# Fitting an antibody to a Pseudomonas conjugal transfer protein

A tryptophan, with its broad double ring, sat on a helix at the site this antibody was designed to cover. Nearby lay a leucine and a short loop carrying proline, threonine, alanine and glutamate. The target was a TrbM/KikA/MpfK family conjugal transfer protein from Pseudomonas, possibly a single domain of it, and the binder was an Fv, a pair of heavy and light variable domains. Every structure and binding effect described here was computed rather than measured.

Target sequence: MKFNRVIAGAMLAGLFALPMPSWADDPCEVTLCMWGAFNGVRPSECSSSYKKYFSIIKKKRGKIRWDQTADAREQYLSKCPTAEKDPINKIQSKFGKALG

Starting design: VH: QVQLTESGPGLVAPSQSLSITCTVSGFSLTKDHVHWVRQPPGKGLEWLVVIDKDGDKYYNSALKSRLSISKDNSKSQVFLKMNSLQTDDTAMYYCAREQKGRYWGQGTTLTVSS VL: DIELTQSPATLSVTPGDSVSLSCRASQSWLSIFHWYQQKSHESPRLLIKYISESVSGIPSRFSGSGSGTDFTLSINSVETEDFGMYFCQQSDFKDVTFGGGTKLEIK

Here is the predicted structure of the unmutated complex.
Amino acid sequence: MKFNRVIAGAMLAGLFALPMPSWADDPCEVTLCMWGAFNGVRPSECSSSYKKYFSIIKKKRGKIRWDQTADAREQYLSKCPTAEKDPINKIQSKFGKALG
Amino acid sequence: QVQLTESGPGLVAPSQSLSITCTVSGFSLTKDHVHWVRQPPGKGLEWLVVIDKDGDKYYNSALKSRLSISKDNSKSQVFLKMNSLQTDDTAMYYCAREQKGRYWGQGTTLTVSS
Amino acid sequence: DIELTQSPATLSVTPGDSVSLSCRASQSWLSIFHWYQQKSHESPRLLIKYISESVSGIPSRFSGSGSGTDFTLSINSVETEDFGMYFCQQSDFKDVTFGGGTKLEIK
Repeated sequence: MKFNRVIAGAMLAGLFALPMPSWADDPCEVTLCMWGAFNGVRPSECSSSYKKYFSIIKKKRGKIRWDQTADAREQYLSKCPTAEKDPINKIQSKFGKALG
Repeated sequence: QVQLTESGPGLVAPSQSLSITCTVSGFSLTKDHVHWVRQPPGKGLEWLVVIDKDGDKYYNSALKSRLSISKDNSKSQVFLKMNSLQTDDTAMYYCAREQKGRYWGQGTTLTVSS
Repeated sequence: DIELTQSPATLSVTPGDSVSLSCRASQSWLSIFHWYQQKSHESPRLLIKYISESVSGIPSRFSGSGSGTDFTLSINSVETEDFGMYFCQQSDFKDVTFGGGTKLEIK
């Protein structure tokens, strides 16, 4: 699967600096990987996307606020310009309040 | 009720430009995305471009150099332009709302001929 | 980049027959997959969404199945109104690809 075909040239330019793969952690790529996970498929090339999605955590007073966490995760996936709402809702129902 | 209606010139000479308009109703262009898809006579469908709710654009890479898309949210209109037309650009041109996978316009025919 | 291969290109049947239309993706099960019907002189219309989910207003004789790279549209007891073109579509949220189509025609 090729997530970043358009961006591949830019990755070479980023070899010397901060992790440029923030664009490799594109909300569309994360949404696609999480949709695969919802359907029971977790290819190894999605590992960084899972880490990105599950790293979105909202806390107050040192405790995880799961409703706010789920909302933040949904907002992130919704940044994908072509994401359909039904896949996002299904992802969130299974993973929005989970750690992995 | 959701409707999409395409309008365009019908007949255009080779090397000229196509300009077609998709007018939508029943939904907001700030809430959904709109695709353009074409179908040459007797052939299958070819996706051209999408413009999303925020105005970001994604083009079929084979046609990107000849395509541009824009919209006017207040007029509920999406505009497609294609340059350097050739006879093999003859097709039915559809706009479609693909979020939720449901609504296509009736299409507008473009004929590219001398 | 996904390529969708539909087979057969043409399927000739008698009303009442049950048929299956095949769509094979070159690679990618990480995608959104839909089926469309297009009758003569009409625009395409959504028939089955997300591989197998029903669409409001579509007769229950239509069903979809598949996983991985192999997807099937089934029509149980074809009716005369079902003749026309059928397209599969795949999207990975950036690219949208259609299959070449299967023509369902009367024998």

Residues are numbered sequentially along each chain, and antibody positions are labelled heavy or light. Each variant was built on the best design so far and compared with it.

## 1. Light W29L + light F93K

The predicted effect of light W29L + light F93K on binding was a reduction. Light W29, in CDR-L1, had rested on target V41 and P43. Light F93, in CDR-L3, had lain against target T31, L32 and C80, with a backbone hydrogen bond to target T82. The variant could not be placed reliably. Losing either ring could have hurt, as could putting a charge beside nonpolar residues.

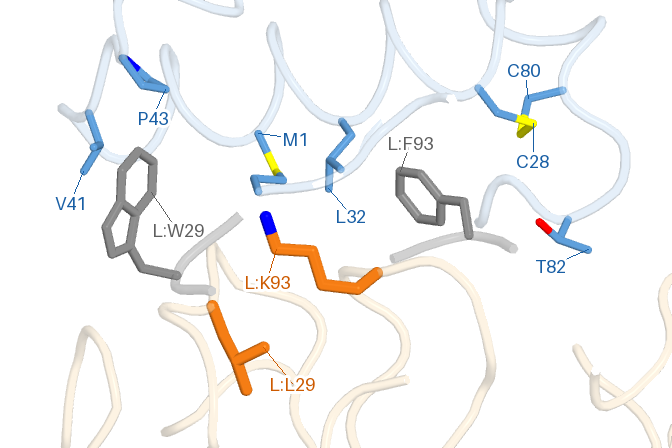
Light W29L + light F93K laid onto the earlier pose near target L32, V41, P43 and T82, with old side chains gray, new ones orange and target residues blue. Dashes in these pictures mark polar contacts in a single prediction; only those that persist from model to model count as bonds in the text.

## 2. Light Y50T

With light Y50T, the modelled complex weakened. This CDR-L2 tyrosine had hydrogen-bonded to target E84 while leaning on E84, D86 and P87. No dependable pose emerged for the variant. Threonine keeps a hydroxyl, but it probably lacked the reach and flat surface to do both jobs.

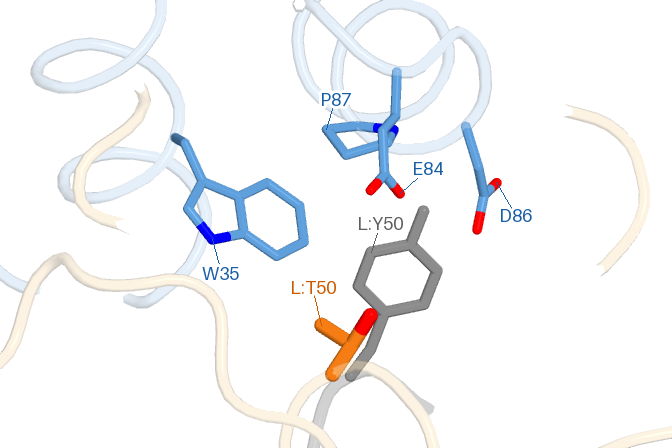
Light Y50T laid onto the earlier pose beside target E84, D86 and P87.

## 3. Light E53Y

Predicted affinity fell after light E53Y. The CDR-L2 glutamate had formed a salt bridge with target K90, while sitting close to the like charge of target D86. A neutral tyrosine gives up both the attraction and the repulsion. Its placement was uncertain, but the result suggested that the salt bridge was worth more than relief from the repulsion.

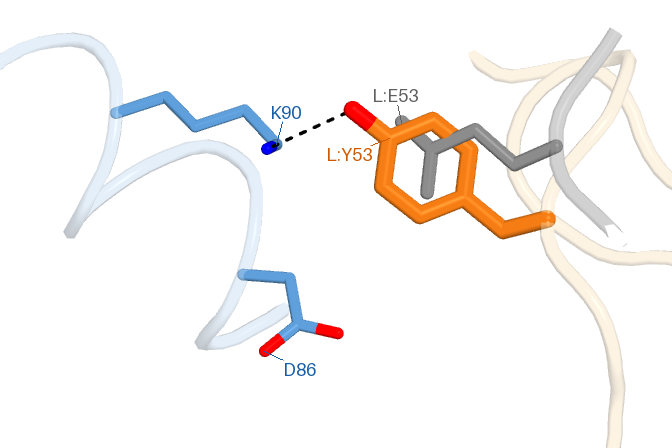
Light E53Y near target D86 and K90.

## 4. Light Y50D

The modelled interface was plausibly less stable after light Y50D, and no clear binding arrangement was found. Like threonine, aspartate removed the ring that had covered target P87 and the hydroxyl that had reached target E84. It also brought a negative charge toward target E84 and D86, although the missing tyrosine alone could account for both results.

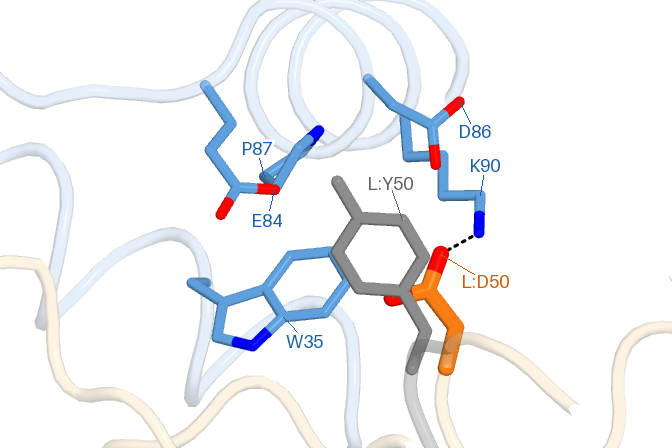
Light Y50D near target E84, D86, P87 and K90.

## 5. Light I32V

The computed effect of light I32V on binding was an improvement. In CDR-L1, isoleucine had touched target W35 and P87. Valine, one carbon smaller, kept the contact with the tryptophan, while light F93 picked up the proline. Trimming the side chain may have let its neighbours settle more comfortably. This became the best design so far.

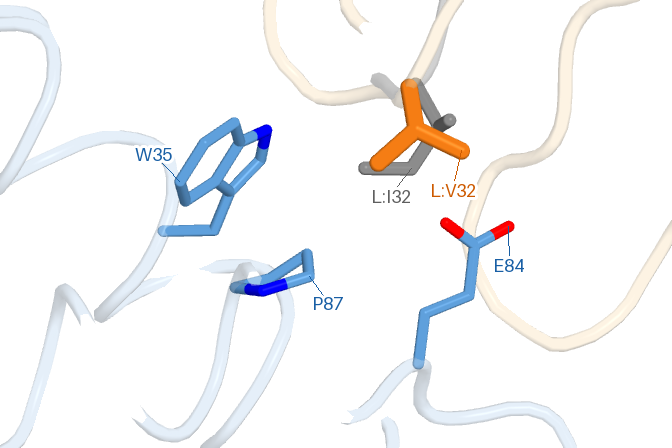
Light I32V with target W35, E84 and P87.

## 6. Light F93Q

Owing to light F93Q, the complex was predicted to weaken sharply. By now the phenylalanine nestled among target T31, L32, W35, A83 and P87, a largely nonpolar group. Glutamine left the pose unresolved. Its flexible, polar side chain was probably a poor substitute for a ring, since an amide drawn out of water needs hydrogen-bonding partners.

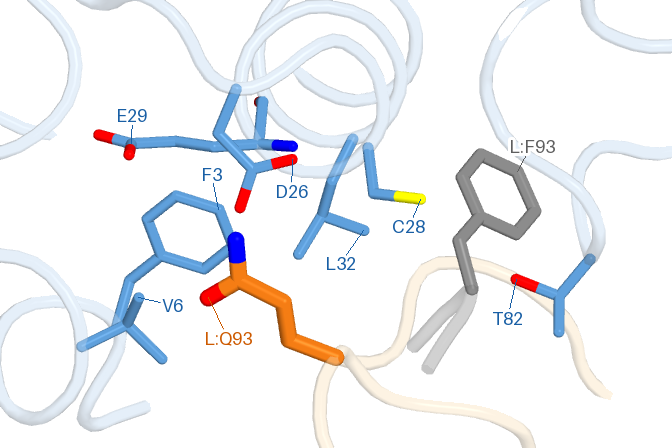
Light F93Q laid onto the earlier pose near target C28, L32 and T82.

## 7. Heavy Y58F + light Y50G

Affinity was predicted to drop steeply following heavy Y58F + light Y50G. Heavy Y58, in CDR-H2, had lain against target C28, P81 and T82, and lost only its hydroxyl. Light Y50 lost the entire side chain that had engaged target E84, D86 and P87. No trustworthy pose remained. The earlier light Y50 variants made glycine the likelier cause, but the heavy change was not tested alone.

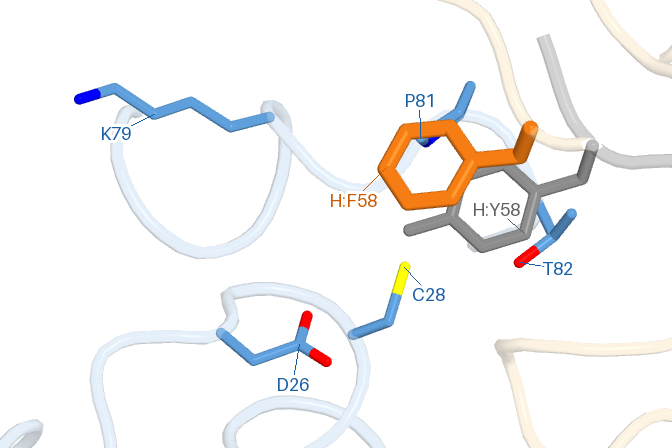
Heavy Y58F, one of the paired changes, near target C28, P81 and T82.

## 8. Light D92S

After light D92S, the predicted interface was plausibly less stable. The CDR-L3 aspartate had only grazed target L32, and the serine variant had no well-defined pose. So light a contact did not explain the loss. The aspartate may have helped shape the loop that presented light F93.

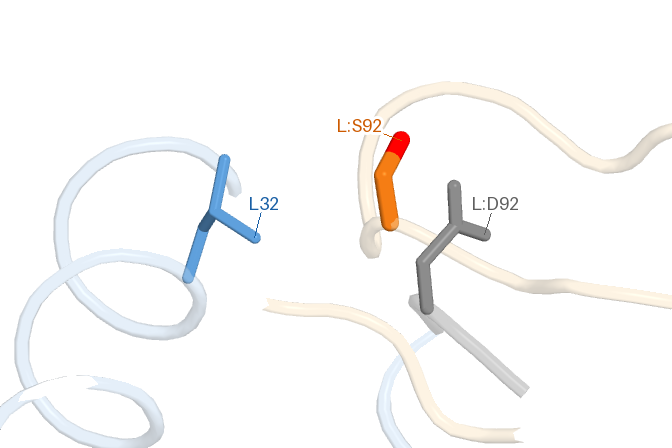
Light D92S beside target L32.

## 9. Heavy Y58I

Heavy Y58I was predicted to improve binding. Isoleucine kept the tyrosine's contacts with target P81 and T82 but gave up target C28, and light F93 lost touch with target W35. These losses did not explain the gain, though a compact nonpolar side chain may have suited the proline's surface. The change was carried forward.

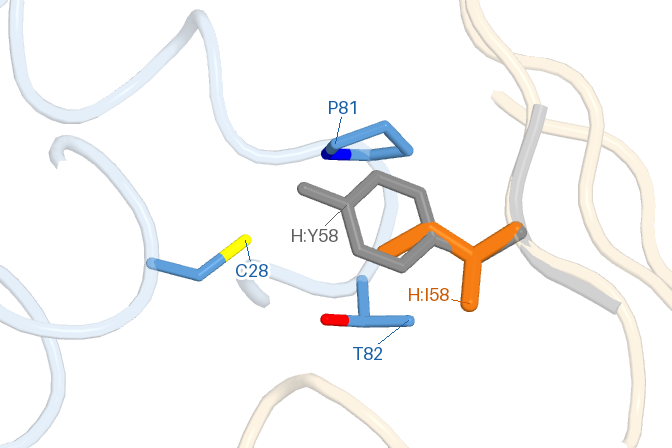
Heavy Y58I near target C28, P81 and T82, with the old binder laid onto the new pose.

## 10. Light S91N

Owing to light S91N, the modelled complex strengthened. Serine at this CDR-L3 position had merely brushed target T82. Asparagine hydrogen-bonded to the backbone of T82 and to target E84, and heavy V50 came into contact with T82 as well. The longer amide apparently reached polar partners that serine could not. It joined the best design so far.

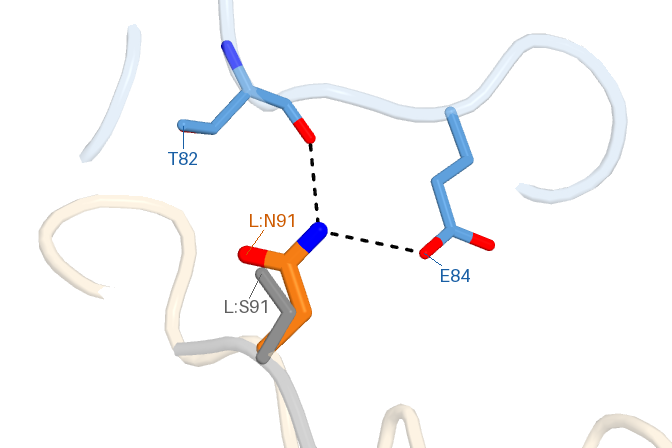
Light S91N with target T82 and E84.

## 11. Heavy Q99D

Predicted affinity was roughly maintained following heavy Q99D. The CDR-H3 glutamine had leaned on target K85, and aspartate did the same. An acid beside a lysine might have formed a salt bridge, but none appeared. Glutamine stayed.

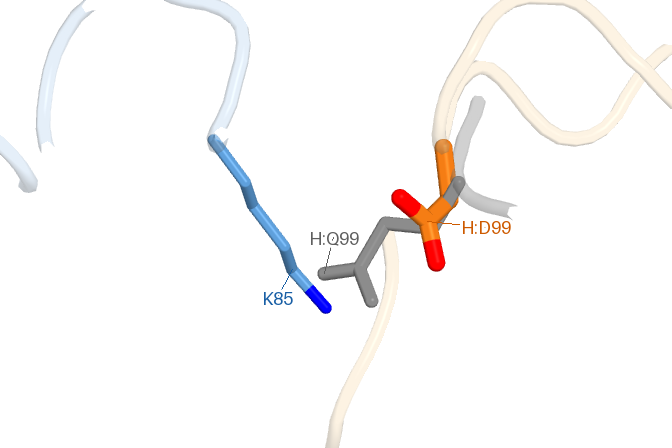
Heavy Q99D beside target K85, with the old binder laid onto the new pose.

## 12. Light F93A

The computed interface was plausibly less stable with light F93A. Alanine still touched target C28 and L32 and kept the backbone hydrogen bond to target T82. It no longer reached target T31 or A83, and heavy W47, a framework residue, lost its contact with T82. The backbone bond apparently could not make up for the ring's missing surface.

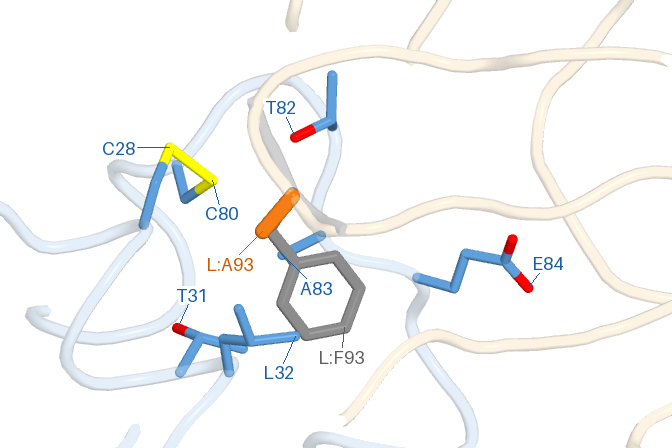
Light F93A among target C28, T31, L32, T82 and A83.

## 13. Heavy V50F

The predicted effect of heavy V50F was a large reduction in binding. In CDR-H2, phenylalanine touched target P81 and T82 just as valine had, but heavy W47 was parted from T82. The ring gained no new partner and probably crowded a space that valine already filled.

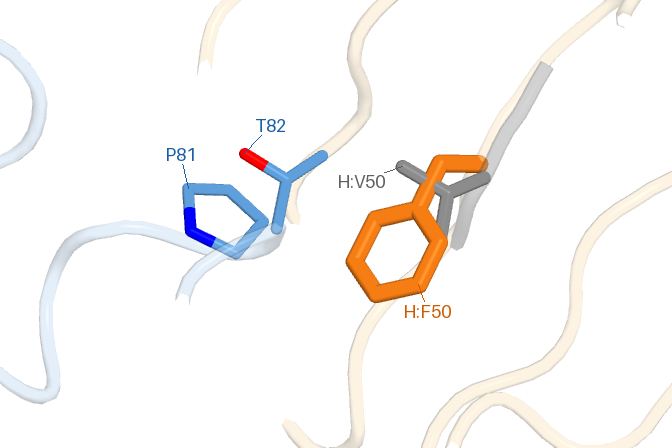
Heavy V50F against target P81 and T82, with the old binder laid onto the new pose.

## 14. Light F93E

With light F93E, the modelled complex weakened greatly, and its arrangement became uncertain. Glutamate replaced a ring that had fitted against target C28, T31, L32 and A83. As with glutamine, a polar end group probably suited this patch badly. Both fared worse in the predictions than alanine, which was simply small.

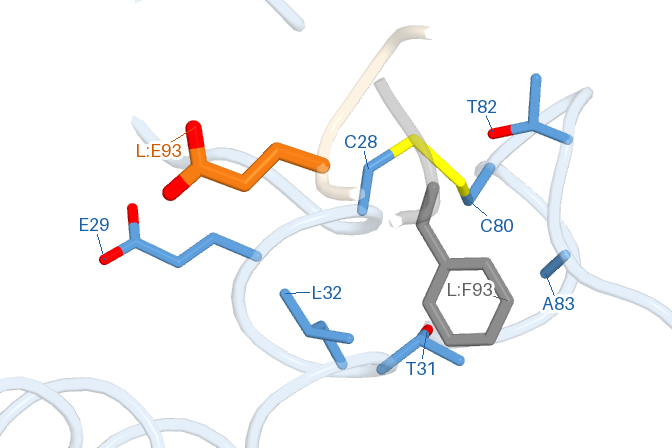
Light F93E laid onto the earlier pose near target C28, T31, L32 and A83.

## 15. Heavy H33Q + light S31G

Predicted affinity rose following heavy H33Q + light S31G. In CDR-H1, histidine had made only glancing contact with target P81 and A83, whereas glutamine hydrogen-bonded to the backbone of both. In CDR-L1, serine had skimmed target W35, and glycine lightly touched W35 and L32.

The new hydrogen bonds offered a plausible explanation, but the pose also shifted and neither change was tried alone. Both were carried forward.

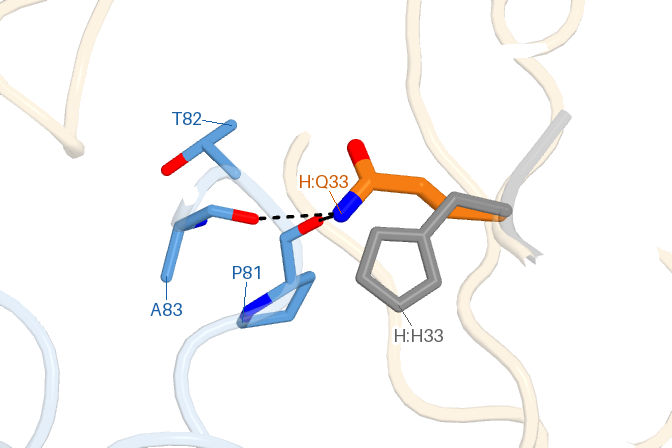
Heavy H33Q, one of the paired changes, near target P81, T82 and A83, with the old binder laid onto the new pose.

## 16. Light K94T

After light K94T, the modelled interface was plausibly as stable as before. This CDR-L3 lysine had formed a salt bridge with target D26 in the starting design, but now only brushed target V6 and T82. Threonine kept a faint contact with T82, so little seemed to be at stake. Lysine was retained.

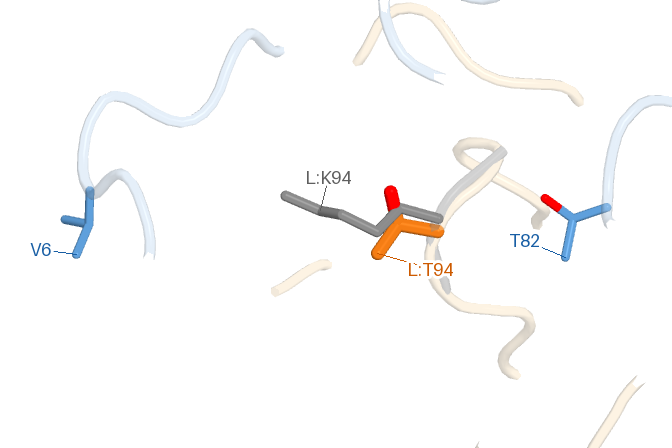
Light K94T near target V6 and T82.

## 17. Light F93P

The computed effect of light F93P on binding was a reduction. Proline touched target C28 and L32 and preserved the backbone hydrogen bond to target T82, but lost the phenylalanine's contacts with target T31, A83 and P87. The pose shifted, bringing heavy Q33 against T82 and restoring the salt bridge between light K94 and target D26. Those gains apparently did not repay the loss of the aromatic ring.

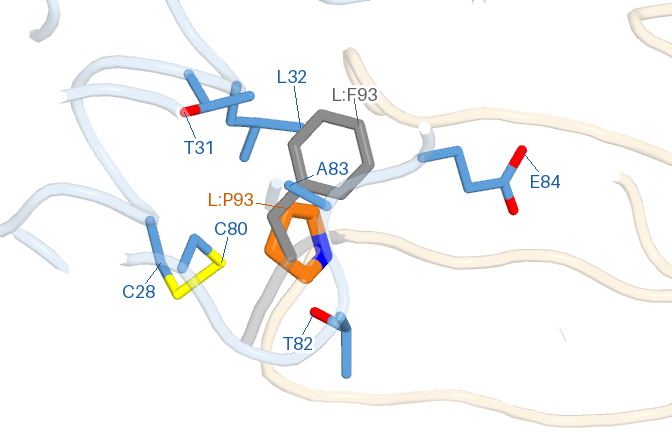
Light F93P among target C28, T31, L32, T82 and A83.

## 18. Heavy E98R

With heavy E98R, the complex was predicted to hold about as well as before. The CDR-H3 glutamate had pressed against the like charge of target E84. Arginine formed a salt bridge there instead, and heavy Q99 gained hydrogen bonds to the backbone of target A83 and K85.

These attractive contacts left the neutral result unexplained. Perhaps E84, already paired with heavy R102, had little use for another positive charge. The change was not kept.

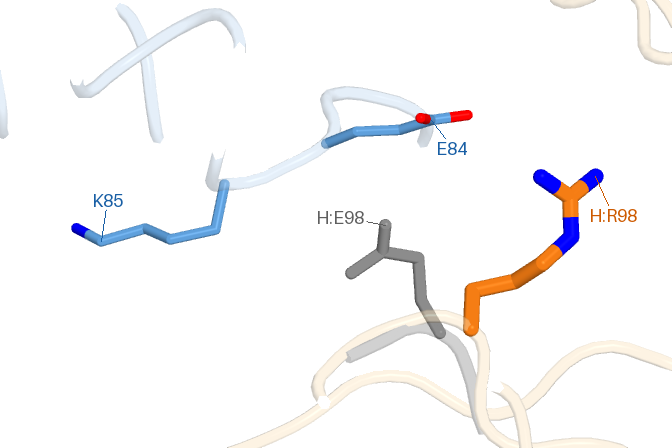
Heavy E98R near target E84 and K85.

## The resulting design

The best design overall came from variant 15 and carried heavy H33Q + heavy Y58I + light S31G + light I32V + light S91N. It was predicted to bind far better than the starting design, and its interface was modelled with confidence.

Final design: VH: QVQLTESGPGLVAPSQSLSITCTVSGFSLTKDQVHWVRQPPGKGLEWLVVIDKDGDKIYNSALKSRLSISKDNSKSQVFLKMNSLQTDDTAMYYCAREQKGRYWGQGTTLTVSS VL: DIELTQSPATLSVTPGDSVSLSCRASQSWLGVFHWYQQKSHESPRLLIKYISESVSGIPSRFSGSGSGTDFTLSINSVETEDFGMYFCQQNDFKDVTFGGGTKLEIK

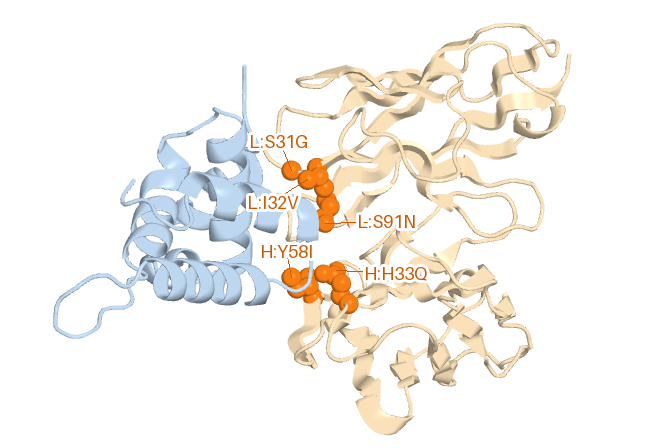
The final complex, with the target pale blue, the binder pale orange and the side chains that differ from the start shown as orange spheres.

## What this target wants from a binder

The predictions favored a close fit around the target's P81 to E84 loop. Heavy W47, V50, D52 and I58 cradled target P81 and T82, with compact nonpolar side chains preferred at heavy 50 and 58. Amides supplied hydrogen bonds to the loop's backbone: asparagine at light 91 and glutamine at heavy 33, though the latter was only tested alongside light G31. Target E84 was met by light H34, Y50 and N91 and by heavy R102.

On the neighbouring helices, the models favored phenylalanine at light 93, spanning target T31, L32 and P87, and valine at light 32 against target W35. Light L30, never varied, covered more nonpolar surface from target L32 to P43. Tyrosine was preferred at light 50, glutamate at light 53 opposite target K90, and aspartate at light 92 for less obvious reasons.

The predictions argued against small, polar or charged replacements for light F93, short side chains at light 50, and a bulky ring at heavy 50. Changing the charge at heavy 98, heavy 99 or light 94 made little computed difference, even when it created a salt bridge.